The target is a haemin-degrading HemS/ChuX domain-containing protein from Enterobacteriaceae, possibly a single domain of it. The site centres on its strands and adjoining loops.

Target sequence: MNHYTRWLELKEQNPGKYARDIAGLMNISEAELAFARVTHDAWRMRGDIREILAALESVGETKCICRNEYAVHEQVGAFTNQHLNGHAGLILNPRALDLRLFLNQWASVFHIKENTARGERQSIQFFDHQGDALLKVYATDNTDMAAWSELLARFIIF

Starting design, an 89-residue minibinder: MVEQRLYFLEEDKKVPFEVRNSDILIVLAVVRFGRRRGVSVEEVARILEEFYEDVERGPLSSDEEFEYLFRKIREEARRNRGRRRRRRR

Co-folded model of the target and the binder:
């Protein structure tokens, strides 16, 4: 049984679990799961991290999610005021989208579509060299979807 | 509506905590460090809240922020171990 078929089975059996949890049940990384979904509901993007982040400014509002096993941090805002040439990549918008990024940890990027009870959800998800999620960037109801689609057209490989 | 939200994950439940102005890597690292050492969600939240009050009083560097927060977490973990040892007498 391939990983995509296992993903569909486990998702059906565990409707309250998300990709992170299901990848754990499959004993693979979340990036490996994203790759298994390519040609279905995921697309591999170019690894030009700084260019993707710069282009994200044009889409306006996003919802950014970072998590580990103990906490989830959510931020809503636009990718304005970026300073990506230093030791840490900085996106400086206090109380909004305010990030310090260690871009050398960033290895792969996927566009993902999800069908949820609230409708279709689109994201750009960044993974480290171990295949663990570093940052997930979601389109919101306020995102400029024409700019979002243009960004995807620039950076999607397959 | 709040533009930033931190949720602690306790028994698969989200426990909200309002974040004023945070470096996401520092906050997640502090939460992980404390939770792995038996510091409760409430105790970590209090330490983070006290940190933001102290930062408003004067500037801290990123290194000082890490050292302050990890020191406060270690202190709380020691208090919790002392309580457990007394109960096991």
């Amino acid at each position: 049984m391939n990983h995509y078929t296992r993903w569909l089975e486990l998702k059906e059996q565990n409707p309250g679990k998300y990709a992170r949890d299901i990848a754990g049940l499959m004993n693979i990384s979340e990036a490996e799961l994203a790759f298994a979904r390519v040609t279905h509901d995921a697309w591999r993007m170019r690894g030009d991290i700084r260019e993707i982040l710069a282009a994200l400014e044009s889409v306006g509002e996003t919802k950014c999610i970072c998590r580990n096993e103990y906490a989830v941090h959510e931020q809503v805002g636009a990718f304005t005021n970026q300073h990506l040439n230093g030791h840490a990549g900085l996106i400086l918008n206090p109380r909004a989208l305010d990030l310090r990024l260690f871009l050398n940890q960033w290895a792969s990027v996927f566009h993902i579509k999800e069908n949820t009870a609230r409708g279709e959800r689109q994201s750009i998800q960044f993974f480290d060299h171990q295949g663990d999620a570093l940052l997930k960037v979601y389109a919101t109801d306020n995102t400029d979807m024409a700019a979002w689609s243009e960004l995807l057209a620039r950076f999607i490989i397959f | 509506m709040v533009e930033q939200r931190l949720y602690f994950l306790e028994e698969d439940k989200k426990v909200p905590f309002e974040v004023r102005n945070s470096d996401i890597l520092i906050v997640l690292a502090v939460v992980r460090f404390g939770r792995r050492r038996g510091v409760s969600v409430e105790e970590v939240a209090r330490i983070l809240e006290e940190f933001y009050e102290d930062v408003e009083r004067g500037p801290l560097s990123s290194d000082e922020e890490f050292e302050y927060l990890f020191r406060k977490i270690r202190e709380e973990a020691r208090r919790n171990r002392g309580r457990r040892r007394r109960r096991r007498r």

The binder's first strand pairs with target Y70 to V76, while its first helix lies across target C66, Y70, H73 and R100. All structures and binding effects here are computed, and none has been tested experimentally. Changes are always in the binder, and each mutant is built from and compared with the best so far, the working design.

Problem: V31, in the binder's first helix, rests against target Y70 and A71. What does V31A do?

Solution: Predicted binding is unchanged, and the starting design stays. Alanine only grazes those residues, but binder F8 and L28 gain contacts with target A71 and N68, which may compensate.

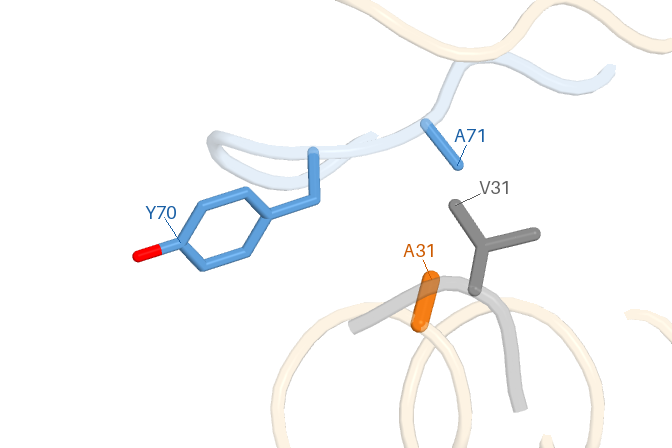
V31A beside target Y70 and A71, with the old side chain gray, the new one orange and target residues blue. Each close-up shows one of several predicted models, with close polar atoms joined by dashes; the discussion ignores those that don't recur across predictions.

Problem: Binder strand residue L9 lies against target Y70, A71 and V72, while loop residue S22 skims target H73 and D98. How does L9F+S22A compare?

Solution: Predicted binding is about the same, and neither change is kept. F9 retains the backbone hydrogen bond to target Y70 and also reaches R67, while A22 remains peripheral. The larger ring seems to fit without adding much.

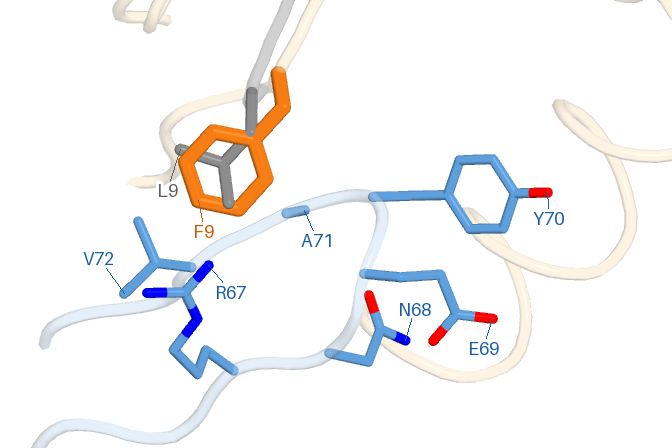
L9F with target R67 through V72.

Problem: R32, in the binder's first helix, touches target N68 and Y70 and forms a salt bridge with E69. What follows from R32T?

Solution: The mutant is predicted to bind worse and is dropped. Its placement is uncertain, but short, neutral threonine cannot form the salt bridge, which probably matters.

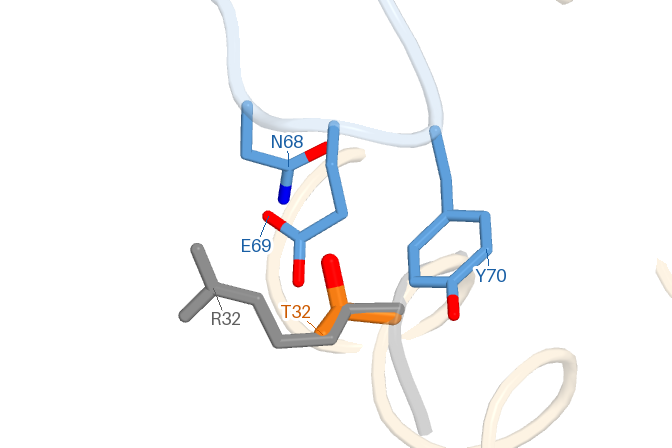
R32T, overlaid on the earlier pose, with target N68, E69 and Y70.

Problem: Binder strand residue Q4 hydrogen-bonds to target Q75 and the A96 backbone, and helix residue L28 contacts target C66, R67 and A71. What about Q4N+L28T?

Solution: Predicted binding is stronger, making this the working design. N4 hydrogen-bonds to target H73, and T28 touches C66, A71 and H73 while keeping its backbone bond to N68. Shorter side chains may let the binder settle closer, though neither change can be credited alone.

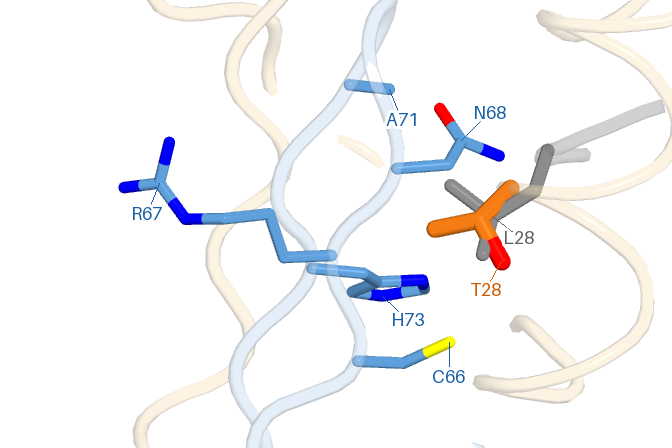
L28T with target C66, R67, N68, A71 and H73.

Problem: Binder S22 now hydrogen-bonds to target H73 and Q75, and T28 sits against target C66, A71 and H73. How does S22G+T28V fare?

Solution: It is a better predicted binder, and both changes carry forward. G22 keeps only the backbone bond to target Q75, and V28 has the same neighbours as threonine. Replacing a hydroxyl with a methyl may suit the nonpolar C66 and A71, but glycine's flexibility could also contribute.

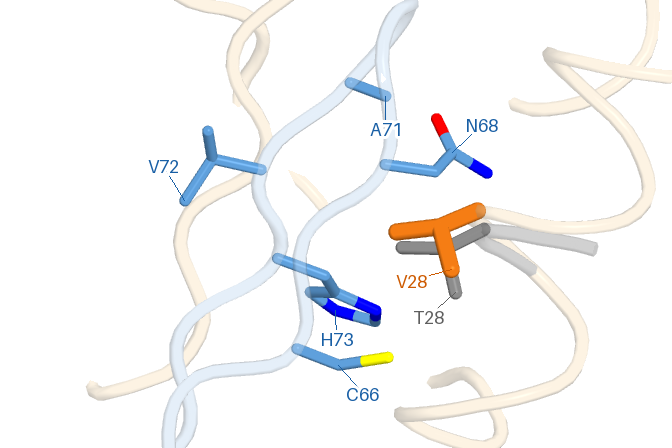
T28V with target C66, N68, A71, V72 and H73.

Problem: Binder helix residue I24 nestles among target C64, I65, C66, H73, Q75, L99 and L135, while R32 pairs with target E69. What is the effect of I24L+R32K?

Solution: Predicted binding is essentially unchanged, so the working design stands. L24 fills much the same pocket, losing target I65 and gaining E74, and K32 preserves the salt bridge. Both changes could be neutral, or they could cancel.

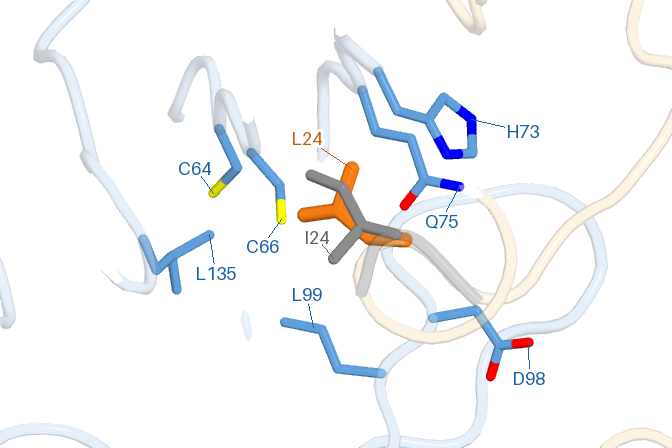
I24L with target C64, C66, H73, Q75, D98, L99 and L135.

Problem: Binder E3 lies on target V76 and pairs with its backbone, while helix residue V27 touches target H73. What happens with E3Y+V27D?

Solution: The pair is predicted to boost binding and joins the working design. Y3 keeps its hold on V76 and also leans on target E74, while D27 still contacts H73. An aromatic ring plausibly suits this spot better than an acid near E74, although the two contributions are not separated.

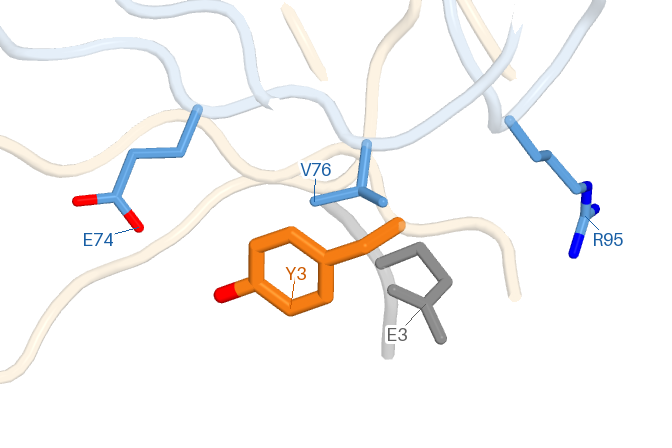
E3Y with target E74, V76 and R95.

Problem: Binder I24 occupies its largely hydrophobic pocket, and A29, in the same helix, just brushes target N68. How does I24L+A29N do?

Solution: Predicted binding is weaker, and the mutant is set aside. L24 retains target C66, H73 and L99 but loses C64, I65, Q75 and L135, while N29 stays marginal. The looser fit may matter, but leucine filled this pocket earlier, so asparagine could be responsible.

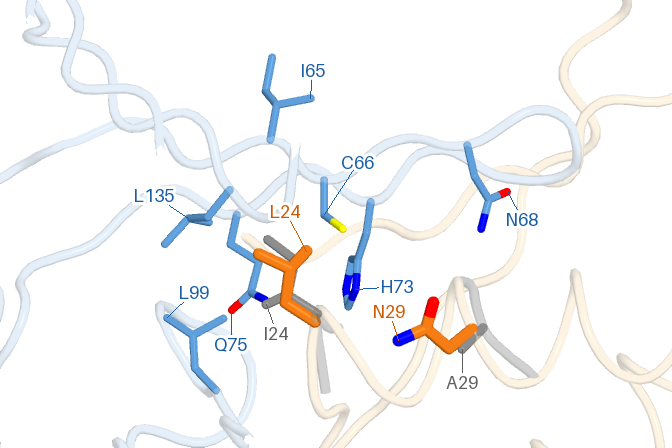
I24L+A29N with target I65, C66, N68, H73, Q75, L99 and L135.

Problem: Binder strand residue L6 touches target H73. S62, in the binder's third helix, hydrogen-bonds to the target G89 backbone and meets R100 and F102. What comes of L6H+S62Y?

Solution: The mutant is predicted to bind far worse and is discarded. It cannot be placed reliably. Tyrosine may be too bulky for serine's niche, or histidine may be a poor substitute for leucine against H73.

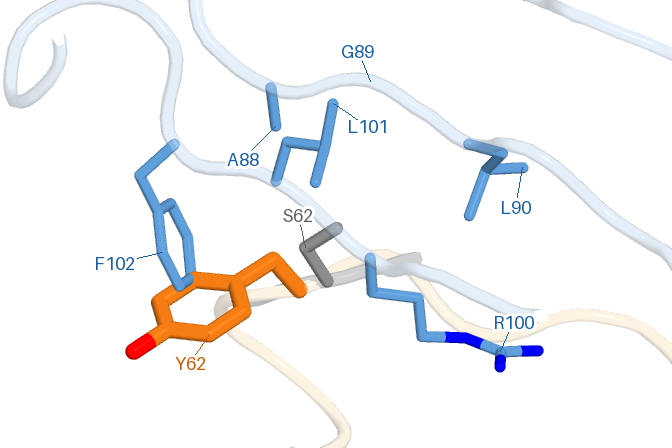
S62Y, overlaid on the earlier pose, near target G89, R100 and F102.

Problem: Binder R5 pairs through its backbone with target E74, and L9 covers target R67, Y70, A71 and V72. What does R5Q+L9Y do?

Solution: Predicted binding is sharply reduced, so neither change stays. The binding geometry is unresolved. Since phenylalanine was tolerated at position 9 in an earlier design, tyrosine's hydroxyl or the loss of positive charge near E74 is a likelier cause than the ring.

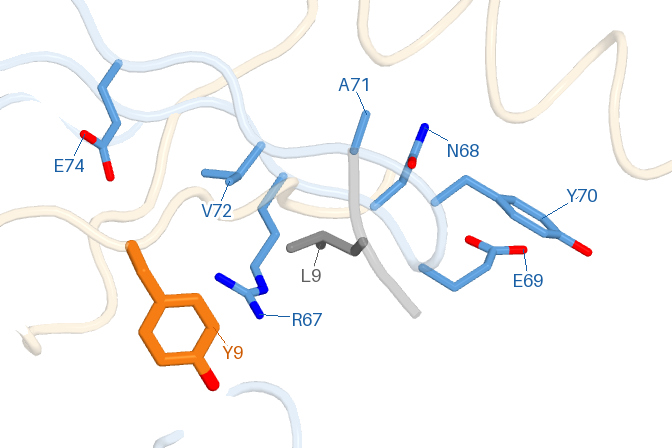
L9Y, overlaid on the earlier pose, with target R67 through V72 and E74.

Problem: Binder Y3 lies against target E74 and V76, while V28 touches target C66 and A71 and has a backbone bond to N68. How does Y3E+V28P compare?

Solution: It is a much poorer predicted binder and is not kept. No dependable arrangement emerges. Earlier designs docked with glutamate at position 3, so suspicion falls mainly on proline, which tends to disrupt helices.

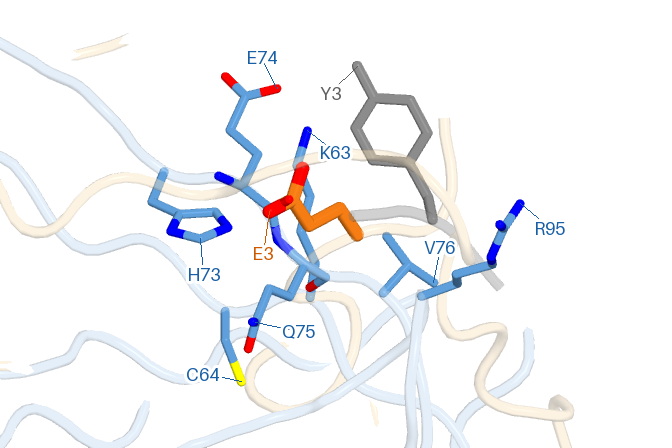
Y3E, overlaid on the earlier pose, near target E74, V76 and R95.

Problem: Binder loop residue P59 has no consistent target partner, whereas S62 engages target G89, R100 and F102. What about P59R+S62P?

Solution: These changes are predicted to diminish binding and are left behind. R59 finds no lasting partner either. P62 lacks the G89 hydrogen bond and scarcely reaches target R100, which also loses contacts with binder D23 and L60. Serine may help organize this corner, though position 59 could matter too.

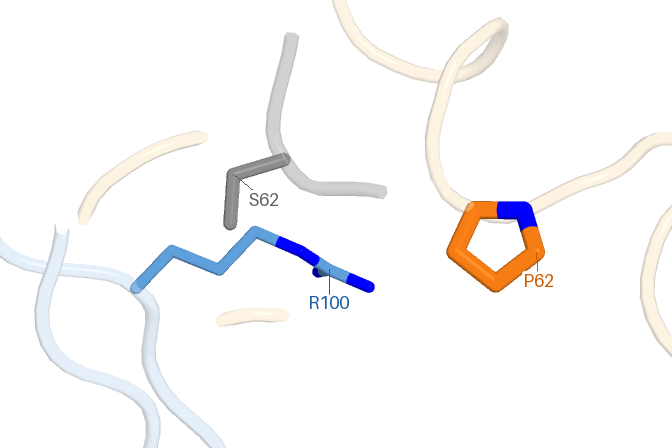
S62P near target R100, with the old binder overlaid on the new pose.

Problem: Binder loop residue D23 forms a salt bridge with target R100 but also sits near the like-charged target D98. What is the effect of D23N?

Solution: Predicted binding is much weaker, with no trustworthy placement, so aspartate stays. Asparagine has nearly the same shape but no charge, suggesting that attraction to R100 outweighs repulsion from D98.

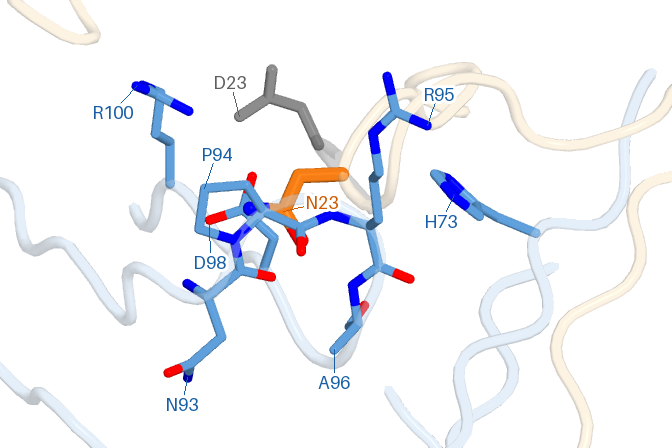
D23N, overlaid on the earlier pose, near target R95, D98 and R100.

Problem: Binder A29 makes only glancing contact with target N68. What does A29N do by itself?

Solution: Predicted binding is greatly reduced, and alanine is retained. N29 hardly meets N68 either, so local contacts do not explain the result. Elsewhere, binder L9, G22 and I24 lose interactions with target V72, Q75 and C64, perhaps because asparagine unsettles the helix. This change could account for the predicted loss with I24L+A29N, although that pair suffered less.

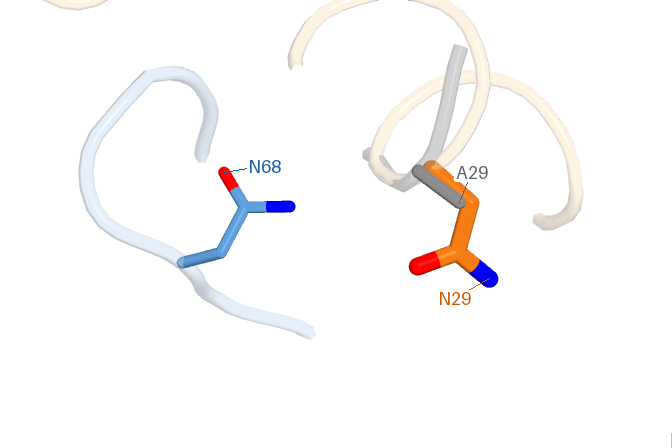
A29N beside target N68.

Problem: Binder loop residue N21 grazes target H73, and E65, in the third helix, forms a salt bridge with target R100. How does N21K+E65Q fare?

Solution: It is predicted to bind much worse and is dropped. K21 has no stable partner, Q65 scarcely reaches R100, and binder D23 loses its salt bridge as well. Weakening the negative charge around R100 is a likely cause, though the changes are not tested separately.

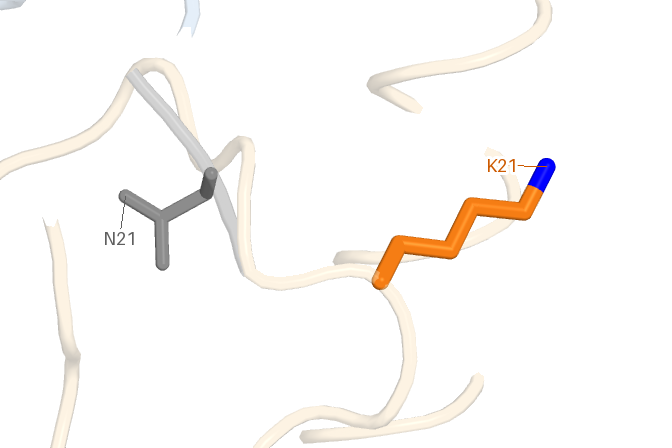
N21K, with the old binder overlaid on the new pose and no target residue close enough to draw.

Problem: Binder R32 lies along target N68, E69 and Y70, forming a salt bridge with E69. What does R32K do alone?

Solution: Predicted binding is improved, and lysine enters the working design. K32 keeps the salt bridge and the N68 and Y70 contacts, while binder L9 now reaches target E69. The slimmer cation may fit this loop better. I24L may have masked that benefit earlier, though the surrounding design also differed.

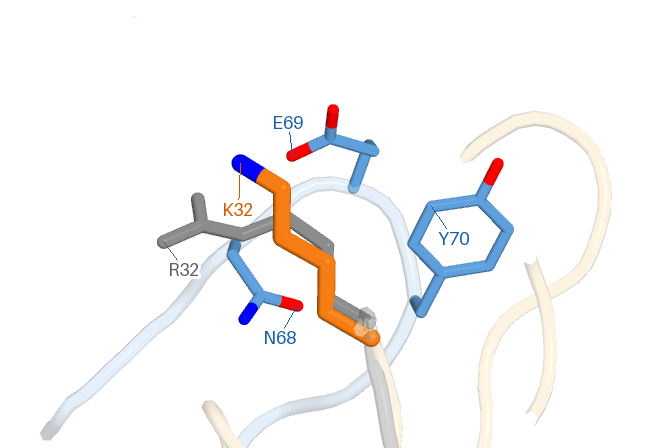
R32K with target N68, E69 and Y70.

Problem: Binder loop residue G58 lightly touches target L92 and R100. What follows from G58V?

Solution: The mutant is a far poorer predicted binder, with no well-defined position on the target, so glycine stays. Branched valine may crowd R100 or prevent a backbone turn that glycine allows.

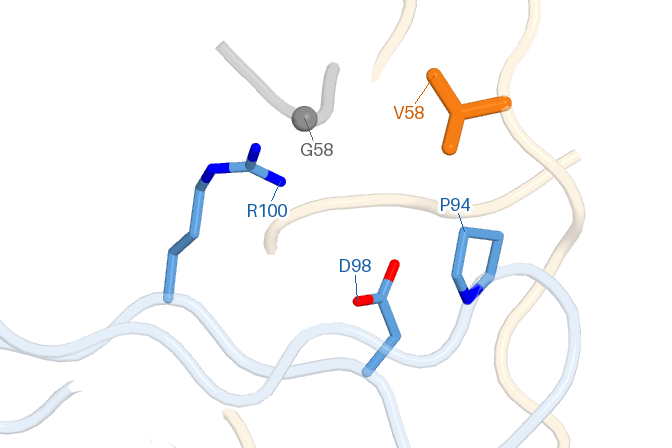
G58V, overlaid on the earlier pose, with target P94, D98 and R100.

The best design overall is the R32K mutant, which carries E3Y+Q4N+S22G+V27D+L28V+R32K relative to the start. Its predicted binding is far stronger, and its interface is modeled with confidence.

Final design: MVYNRLYFLEEDKKVPFEVRNGDILIDVAVVKFGRRRGVSVEEVARILEEFYEDVERGPLSSDEEFEYLFRKIREEARRNRGRRRRRRR

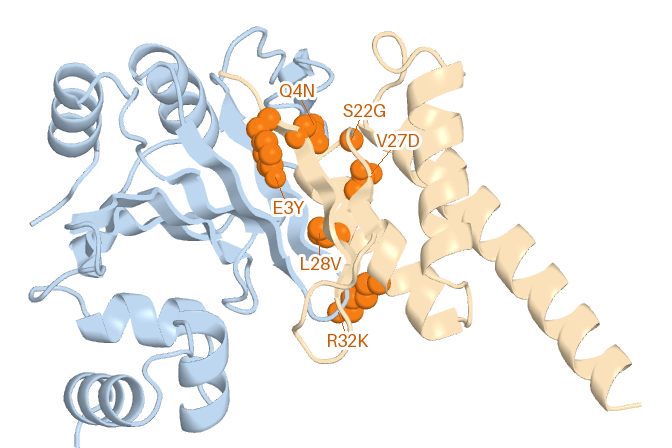
The final complex, with the target pale blue, the binder pale orange and side chains that differ from the start as orange spheres.

For this target, the predictions favor a binder strand that pairs with target Y70 to V76, with tyrosine at binder position 3, asparagine at 4 and a hydrophobic residue at 9. In the first helix, they favor isoleucine at 24 in the pocket around target C66, L99 and L135, and compact valine at 28. The preferences at 3, 4 and 28, like those for binder G22 and D27, rest on paired changes.

They also favor complementary charges: lysine at binder position 32 for target E69, and acidic binder D23 and probably E65 for target R100. Small residues at binder A29, G58 and S62 appear worth keeping despite their modest contacts. Avoid neutralizing those salt bridges, enlarging those small residues or placing proline in the contacting helices.